Client: A tryptophan sits at the edge of a largely helical site on my target, a MarR family transcriptional regulator from Alphaproteobacteria.

The target sequence is: MPKLTAATPPLPPPLSEHICRTIYATNLAIQRVHKVVLDELGITYLQYLVLNLLWDRDNQSVSELSGQLELEPSTLTPLLKRLEAAGHLTRLRNPQDERQVLISLTDQGRAMQLQAGCVGTNLVEKAGMSVDDLRQLNASIRALHDRLTDPGAEGEG

My starting 69-residue minibinder is: SDEQEAAEREIVRYLRKKMGKGFDERLAAVREQEMRKAEEAGADEAGLQEVRDRIFRTLKAMQEIYLKQ

Predicted starting complex, target first:
Amino acid sequence: MPKLTAATPPLPPPLSEHICRTIYATNLAIQRVHKVVLDELGITYLQYLVLNLLWDRDNQSVSELSGQLELEPSTLTPLLKRLEAAGHLTRLRNPQDERQVLISLTDQGRAMQLQAGCVGTNLVEKAGMSVDDLRQLNASIRALHDRLTDPGAEGEG
Amino acid sequence: SDEQEAAEREIVRYLRKKMGKGFDERLAAVREQEMRKAEEAGADEAGLQEVRDRIFRTLKAMQEIYLKQ
């Protein structure tokens, strides 16, 4: 049986560095996994995320979508214009509040949900994790996100 | 209608061939999700029929996408 060498092992990096590197690298890996399918669909990952939100709940304002994606409306608007030009959604000014633009799926945009079904399947197959493990992982990541973005957590002291 | 239901069955048969495994499960999940959302929003029978009509138009649009390839 091998025994430990006399040398003291180096200290591990701080936990925060492990989390930061891991999240960054994992995000890139997820994007690479999705790219194969998304290129076939002819949409970007961010366009896919927008459609995913509308598949869950249609007829949202630009403000609602930008809040959920944590993007400025000025960043989101050019992307929505491209999705509209491609025929996946319409953008209509809200007659009750002309400052709002309402986003609704077309039939073609709804059809993409059926085409995009393999996006999720491909990620799950590559991950090799159970659905329950993925749910638990997602809950942990959301909890971290919520703590880092809670404006009251730091100032309440 | 009977005509829409027959057309839908033919479209589904076509799409099943094109998309292969998992299509029927994905379509079933979309139907269930859309009907559930409408029911939770208080849709009456006319509202539920509108969901079915929308799903039909979605399937037709999807078929048209494949026919252009």
């Amino acid at each position: 049986m091998p025994k430990l060498t006399a040398a003291t092992p180096p200290l591990p990096p701080p936990l925060s560095e492990h989390i930061c590197r891991t999240i960054y690298a994992t995000n890139l890996a997820i994007q690479r996994v999705h790219k194969v399918v998304l290129d076939e669909l002819g949409i970007t990952y961010l366009q896919y995320l927008v459609l995913n939100l509308l598949w869950d709940r249609d007829n949202q304002s630009v403000s609602e979508l930008s809040g959920q994606l944590e993007l400025e409306p000025s960043t989101l608007t050019p992307l929505l214009k491209r999705l509209e030009a491609a025929g996946h959604l319409t953008r209509l000014r809200n007659p009750q509040d002309e400052r709002q633009v309402l986003i609704s799926l077309t039939d073609q945009g709804r059809a993409m949900q059926l085409q995009a079904g393999c996006v999720g399947t491909n990620l799950v197959e590559k991950a090799g994790m159970s659905v329950d493990d993925l749910r638990q992982l997602n809950a942990s990541i959301r909890a971290l996100h919520d703590r880092l973005t809670d404006p009251g957590a730091e100032g309440e002291g | 209608s009977d005509e829409q239901e027959a057309a839908e069955r033919e479209i589904v048969r076509y799409l099943r061939k094109k998309m292969g495994k998992g299509f029927d499960e994905r379509l079933a999940a979309v139907r269930e999700q859309e009907m559930r959302k409408a029911e939770e929003a208080g849709a009456d029978e006319a509202g539920l029929q509108e969901v079915r009509d929308r799903i039909f138009r979605t399937l037709k649009a999807m078929q048209e996408i494949y026919l252009k390839q």

Consultant: The structures and binding changes we discuss all come from computer predictions, not from laboratory measurement.

Client: Is the binder mutation R57F predicted to be better, worse or a tie?

Consultant: Far worse. Binder Arg57, on helix 3, lies against target Asp107 and forms a salt bridge with it. Phenylalanine cannot pair with that charge, which may be why the design has no reliable pose. The start remains the parent, the design we build on and compare with.

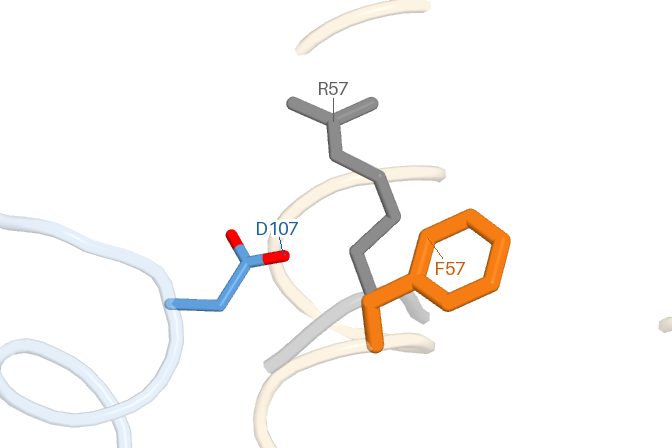
R57F beside target Asp107, with the old side chain gray, the new one orange and target residues blue. These views use one predicted model apiece and draw its polar contacts as dashes; the text counts only contacts that most of the models share.

Client: Would T58V be expected to bind less well than the parent?

Consultant: Yes, less well. Both threonine and valine at this helix 3 position rest on target Arg110 and Ala111, so the contacts don't explain the drop.

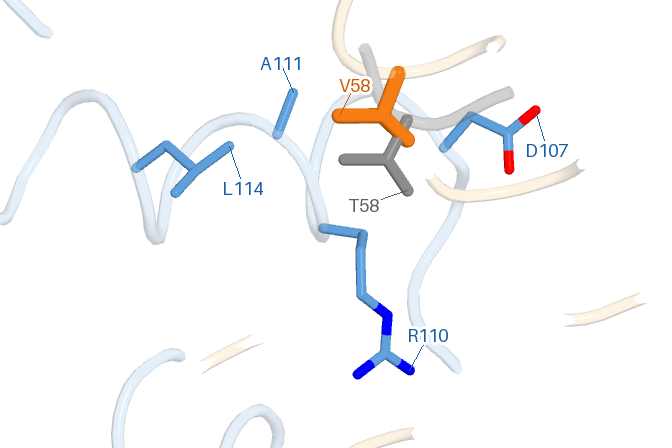
T58V with target Asp107, Arg110, Ala111 and Leu114.

Client: Does L27G push predicted affinity up or down?

Consultant: Sharply down. Binder Leu27, on helix 2, makes a hydrophobic contact with target Leu114. Glycine removes that side chain and may loosen the helix, and no convincing complex emerges.

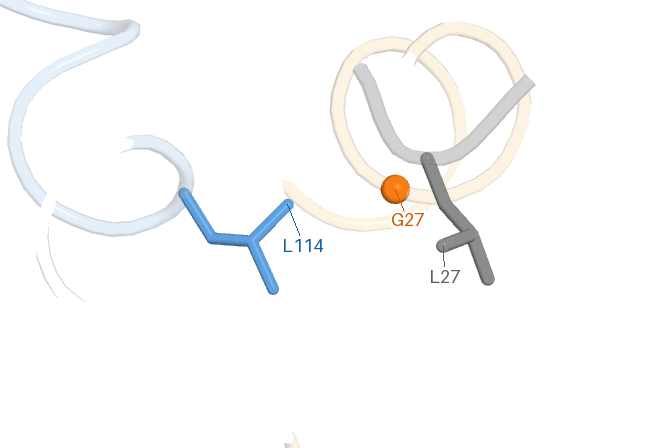
L27G beside target Leu114.

Client: How does Q33Y alter recognition of the target?

Consultant: Modelled recognition worsens greatly. Binder Gln33, on helix 2, hydrogen bonds to the backbone of that tryptophan, target Trp55. With tyrosine the binder's placement is uncertain, perhaps because a rigid ring cannot reproduce the amide's geometry.

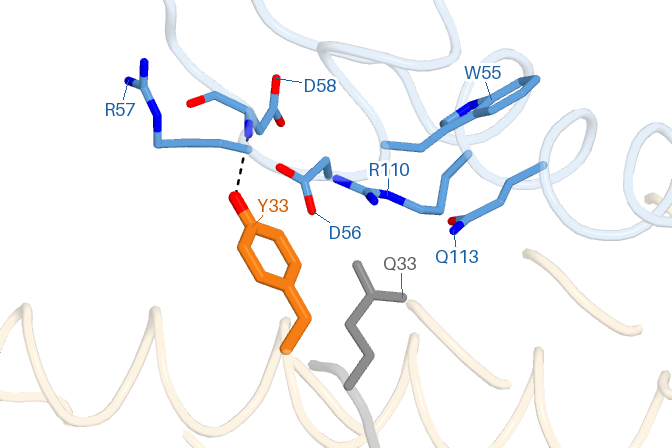
Q33Y near target Trp55, Asp56, Arg110 and Gln113.

Client: How would K37I change engagement with the target?

Consultant: It greatly weakens predicted engagement. Binder Lys37 reaches from helix 2 to hydrogen bond with the backbone of target Trp55 and Asp56. Isoleucine's side chain has no donor, a likely reason the design finds no dependable pose.

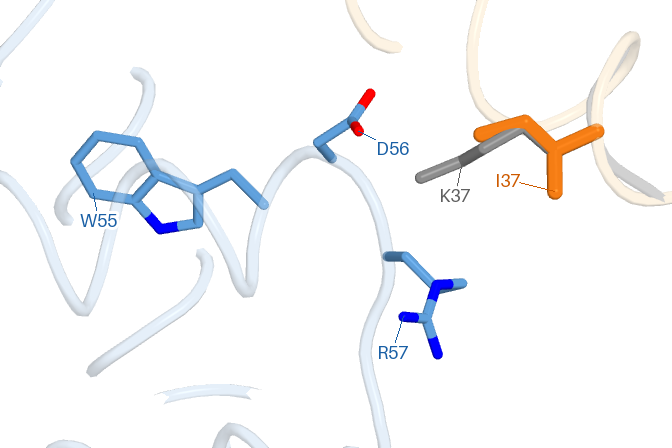
K37I laid onto the parent's pose, near target Trp55, Asp56 and Arg57.

Client: How would you tag R26A with M62Q: better, worse or tie?

Consultant: Better, by prediction, so this becomes the parent. On helix 2, Ala26 gives up arginine's hydrogen bond to the backbone of target Leu114 but still touches Gly117. On helix 3, Gln62 keeps methionine's contacts with target Ala111 and Gln115 but loses Leu114. Meanwhile, binder Met19 and Phe23 reach target Cys118, and binder Gln33 gains a hydrogen bond to target Gln113. Alanine may allow a closer approach, though this design alone cannot apportion the credit.

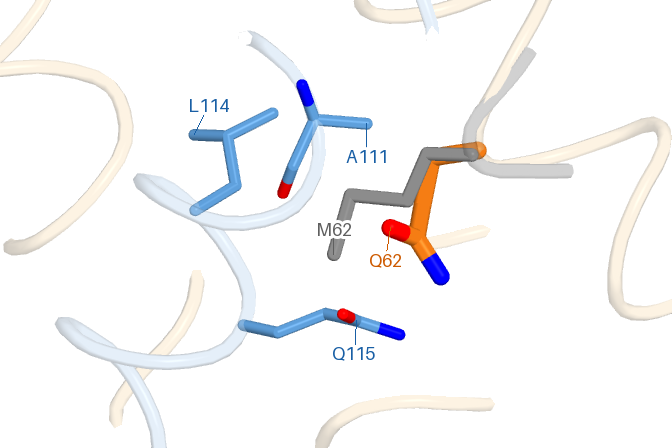
M62Q with target Ala111, Leu114 and Gln115.

Client: Would R54P with L59Y bind less well than the new parent?

Consultant: Yes, much less well, the prediction says. On helix 3, Arg54 lies against target Arg110, while binder Leu59 only grazes target Leu114. The mutated binder cannot be placed reliably. Proline probably disrupts the helix, but tyrosine's bulk may contribute.

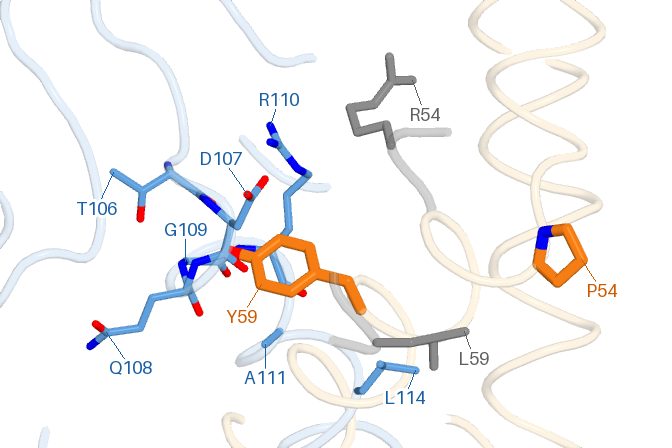
R54P and L59Y laid onto the parent's pose, near target Asp107, Arg110 and Leu114.

Client: What is your view of M19L: affinity up or down?

Consultant: Computed affinity goes far down. Binder Met19, on helix 1, nestles against target Gln115 and Cys118, whereas leucine yields no trustworthy pose. Both are hydrophobic, so methionine's flexible, unbranched reach may be what matters.

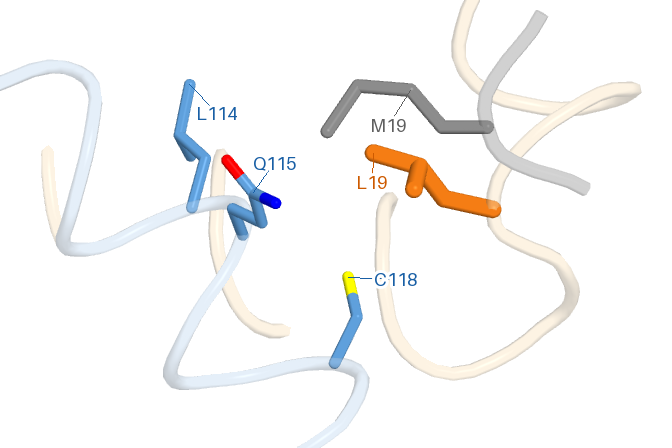
M19L with target Leu114, Gln115 and Cys118.

Client: What does A26I do to recognition?

Consultant: Predicted recognition becomes much worse. Binder Ala26 sits against target Gly117, where the lack of a side chain lets helices come close. Isoleucine branches next to the backbone and may crowd that spot, leaving the docking uncertain.

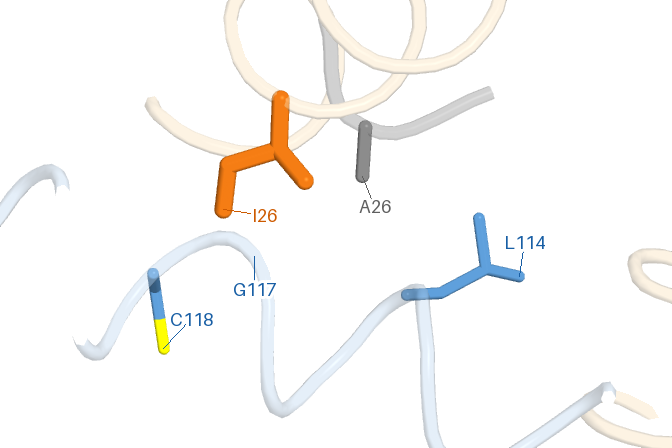
A26I facing target Leu114, Gly117 and Cys118.

Client: How would G22M affect engagement?

Consultant: It weakens modelled engagement severely. Binder Gly22, on helix 2, just brushes target Cys118. Methionine makes fuller contact there, but binder Met19 and Phe23 lose that cysteine, and binder Val30 loses target Leu114. The new contact seems to displace more useful ones.

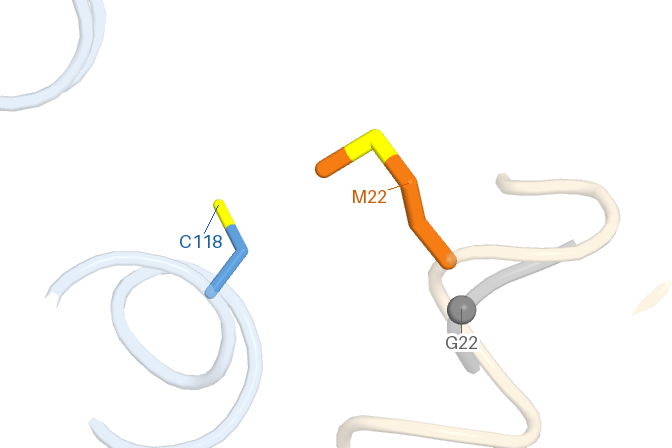
G22M beside target Cys118.

Client: Better, worse or tie for R54L?

Consultant: Better in the prediction, and it is carried forward. Binder Arg54 holds a positive charge close to the positive target Arg110. Leucine keeps the packing, presumably without the repulsion, since arginine's hydrocarbon stem can accept a nonpolar neighbour. Binder Thr58 also gains contact with target Leu114.

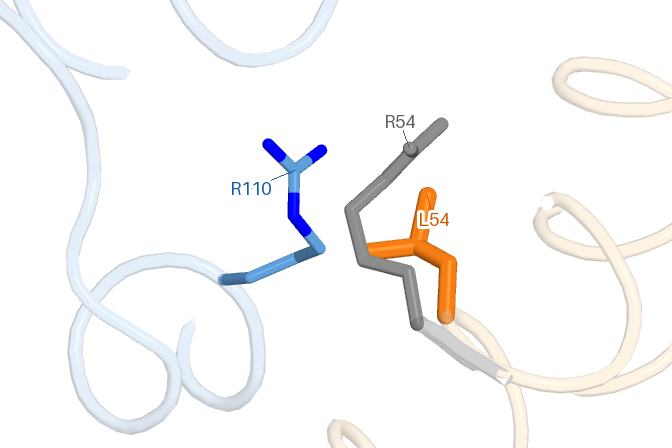
R54L beside target Arg110.

Client: Is A26L expected to bind less well than this parent?

Consultant: Yes, far less well. Binder Ala26 now touches target Gly117 and Cys118, while leucine meets Leu114 and Gly117. Binder Met19 loses target Gln115 and Cys118, and binder Phe23 also leaves the cysteine, suggesting that leucine props this end of the interface open.

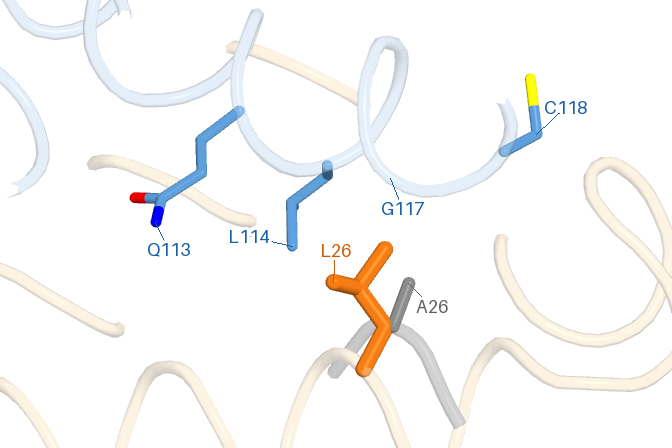
A26L with target Gln113, Leu114, Gly117 and Cys118.

Client: Which way do V30N and L54W together move affinity?

Consultant: Steeply down, as modelled. Binder Val30, on helix 2, covers target Gln113 and Leu114, and binder Leu54 leans on target Arg110. The pair of mutations leaves no credible pose. Asparagine brings polarity to a hydrophobic contact and tryptophan adds considerable bulk, so either could be responsible.

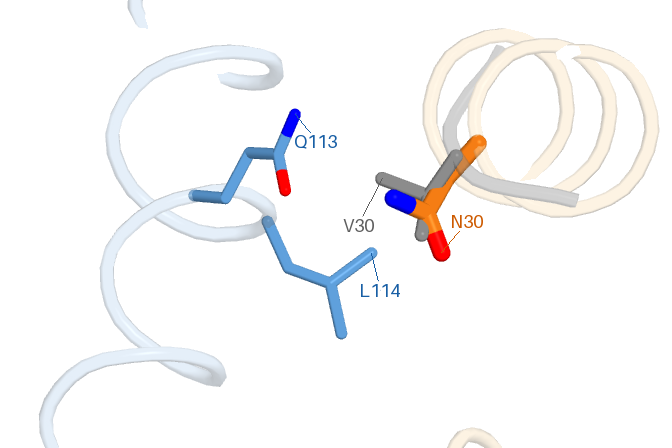
V30N laid onto the parent's pose, near target Gln113 and Leu114.

Client: How does recognition respond to A26R?

Consultant: It is predicted to worsen. Arginine regains its hydrogen bond to the backbone of target Leu114, and binder Gln62 gains contact with that leucine and a hydrogen bond to target Gln115. Yet binder Met19 and Phe23 lose target Cys118, and binder Val30 loses target Leu114. This reversal isolates alanine's advantage, and suggests that close packing outweighs the added hydrogen bonds.

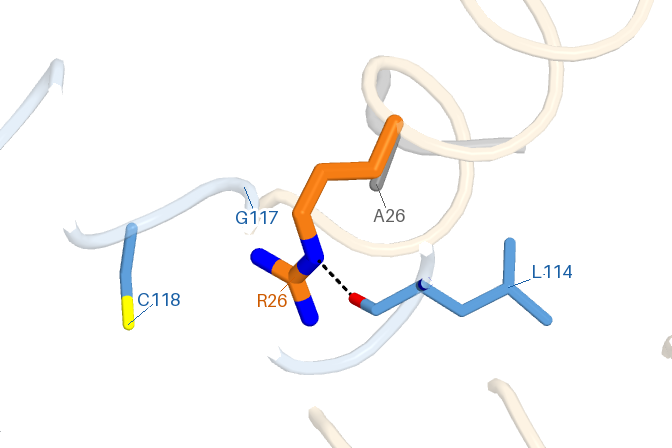
A26R with target Leu114, Gly117 and Cys118.

Client: What happens to engagement with Q33F?

Consultant: Computed engagement is much weaker. Binder Gln33 hydrogen bonds to target Gln113 and the Trp55 backbone. Phenylalanine's ring can do neither and, like tyrosine, gives no settled pose.

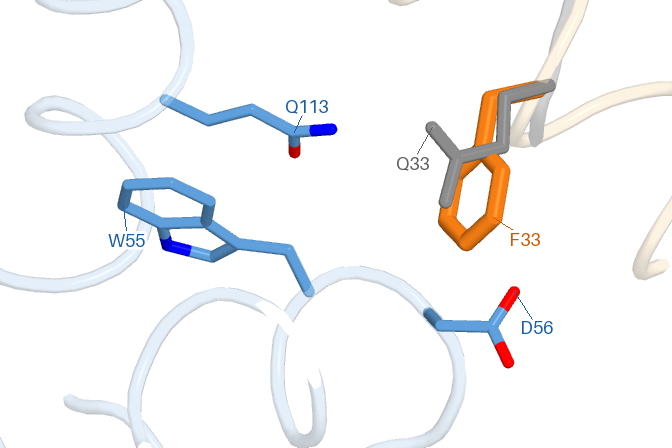
Q33F laid onto the parent's pose, near target Trp55, Asp56 and Gln113.

Client: Does Q62L rate as better, worse or a tie?

Consultant: It is predicted to be better, and becomes the parent. Binder Gln62 rests only on target Ala111, whereas leucine spans Ala111, Leu114 and Gln115. A nonpolar side chain probably suits this patch, even though binder Phe23 loses its packing against target Cys118, and binder Thr58 against target Leu114.

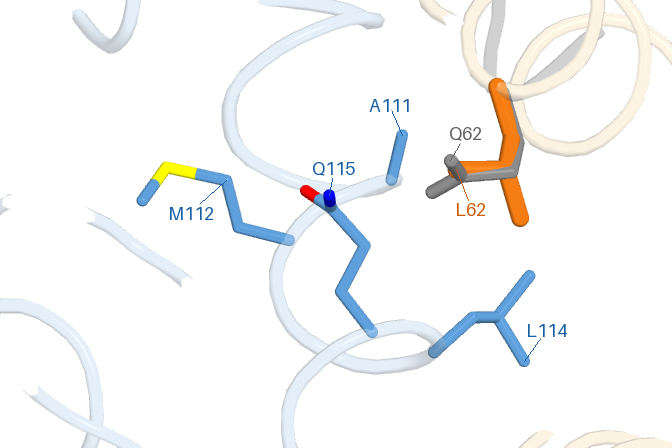
Q62L with target Ala111, Met112, Leu114 and Gln115.

Client: Would F23V with A61F bind less well than that?

Consultant: Yes, predicted binding is far poorer. On helix 2, Phe23 skims target Cys118, and valine instead skims Leu114. On helix 3, Ala61 sits against target Asp107, but phenylalanine finds no steady partner, and the binder docks differently. Crowding at Asp107 is plausible, though the mutations' effects cannot be separated.

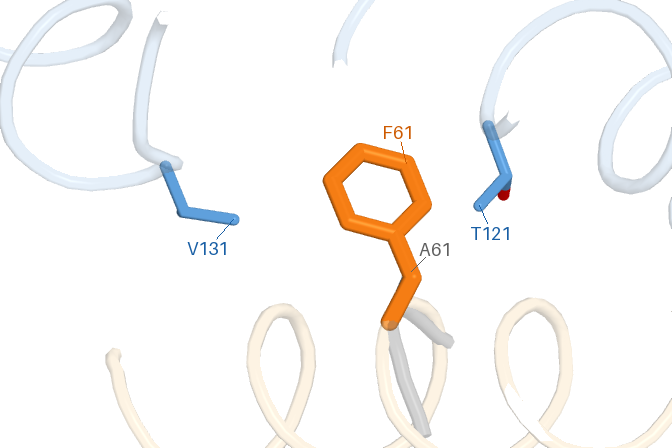
A61F with the old binder laid onto the new pose, near target Thr121 and Val131.

Client: Would you expect Q33I with R57H to raise or lower affinity?

Consultant: I expect it to fall a long way. Isoleucine cannot make binder Gln33's hydrogen bonds to target Trp55 and Gln113. Histidine, shorter and mostly neutral, is an unlikely substitute in the salt bridge to target Asp107. Either loss could explain why no clear pose appears.

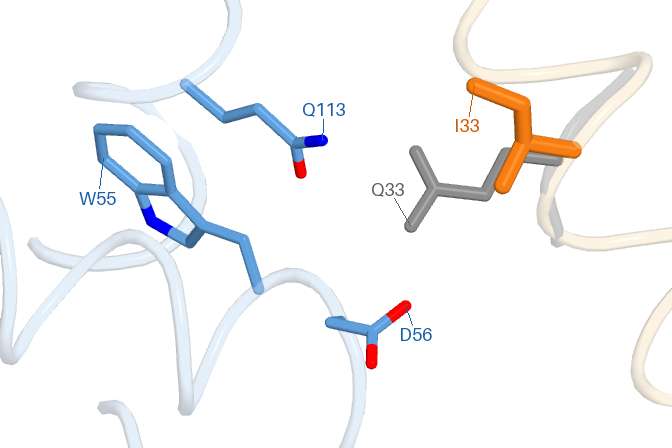
Q33I laid onto the parent's pose, near target Trp55, Asp56 and Gln113.

Client: How does A26F change the way the binder recognises the target?

Consultant: Modelled recognition worsens. Where alanine touches target Gly117 and Cys118, the ring covers Gln113, Leu114 and Gly117, and binder Gln33 loses its hydrogen bonds to target Trp55 and Gln113. Extra bulk again seems to disturb other contacts, although size alone cannot explain why isoleucine and leucine cost their parents more.

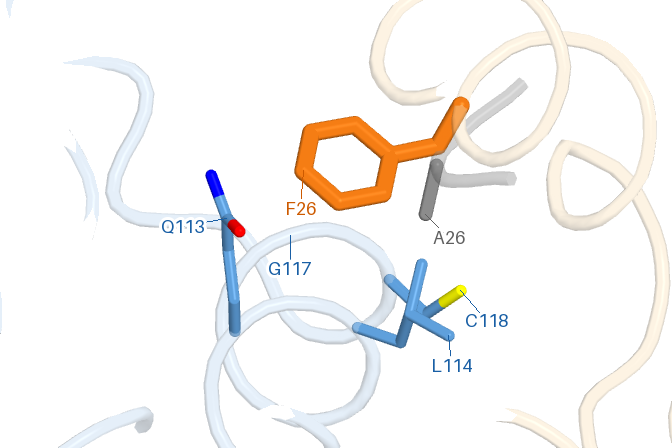
A26F with target Gln113, Leu114, Gly117 and Cys118.

Client: Which design ranks best overall?

Consultant: The one carrying R26A, R54L and M62L, with that leucine arriving by way of glutamine. It is predicted to bind far better than the start, with a confidently modelled interface.

Its sequence is: SDEQEAAEREIVRYLRKKMGKGFDEALAAVREQEMRKAEEAGADEAGLQEVRDLIFRTLKALQEIYLKQ

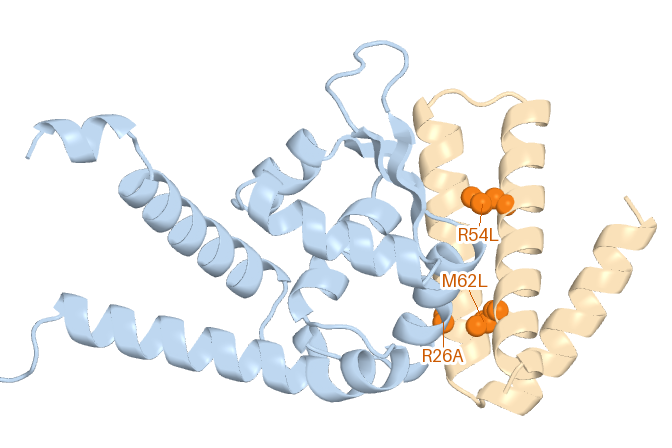
The whole final complex, with the target pale blue, the binder pale orange and side chains that differ from the start as orange spheres.

Client: So what does this target want from a binder?

Consultant: The predictions favor a nonpolar centre, with binder Leu27, Val30 and Leu62 around target Leu114. Beside it, they favor a small Ala26 against target Gly117 and Cys118, and a flexible Met19 reaching target Gln115 and Cys118. Facing target Arg110, binder position 54 does better with leucine than with a like charge, and position 58 with threonine than with valine.

Around that centre, they favor polar anchors: binder Gln33 and Lys37 bonding to the target backbone around Trp55, and binder Arg57 pairing with target Asp107. Binder Glu34 also forms a salt bridge with target Arg110, though no mutation tests it.

They argue against bulk at binder positions 22 and 26, and possibly 61, against helix-breaking residues at packing positions, and against trading the polar anchors for aromatic or hydrophobic side chains.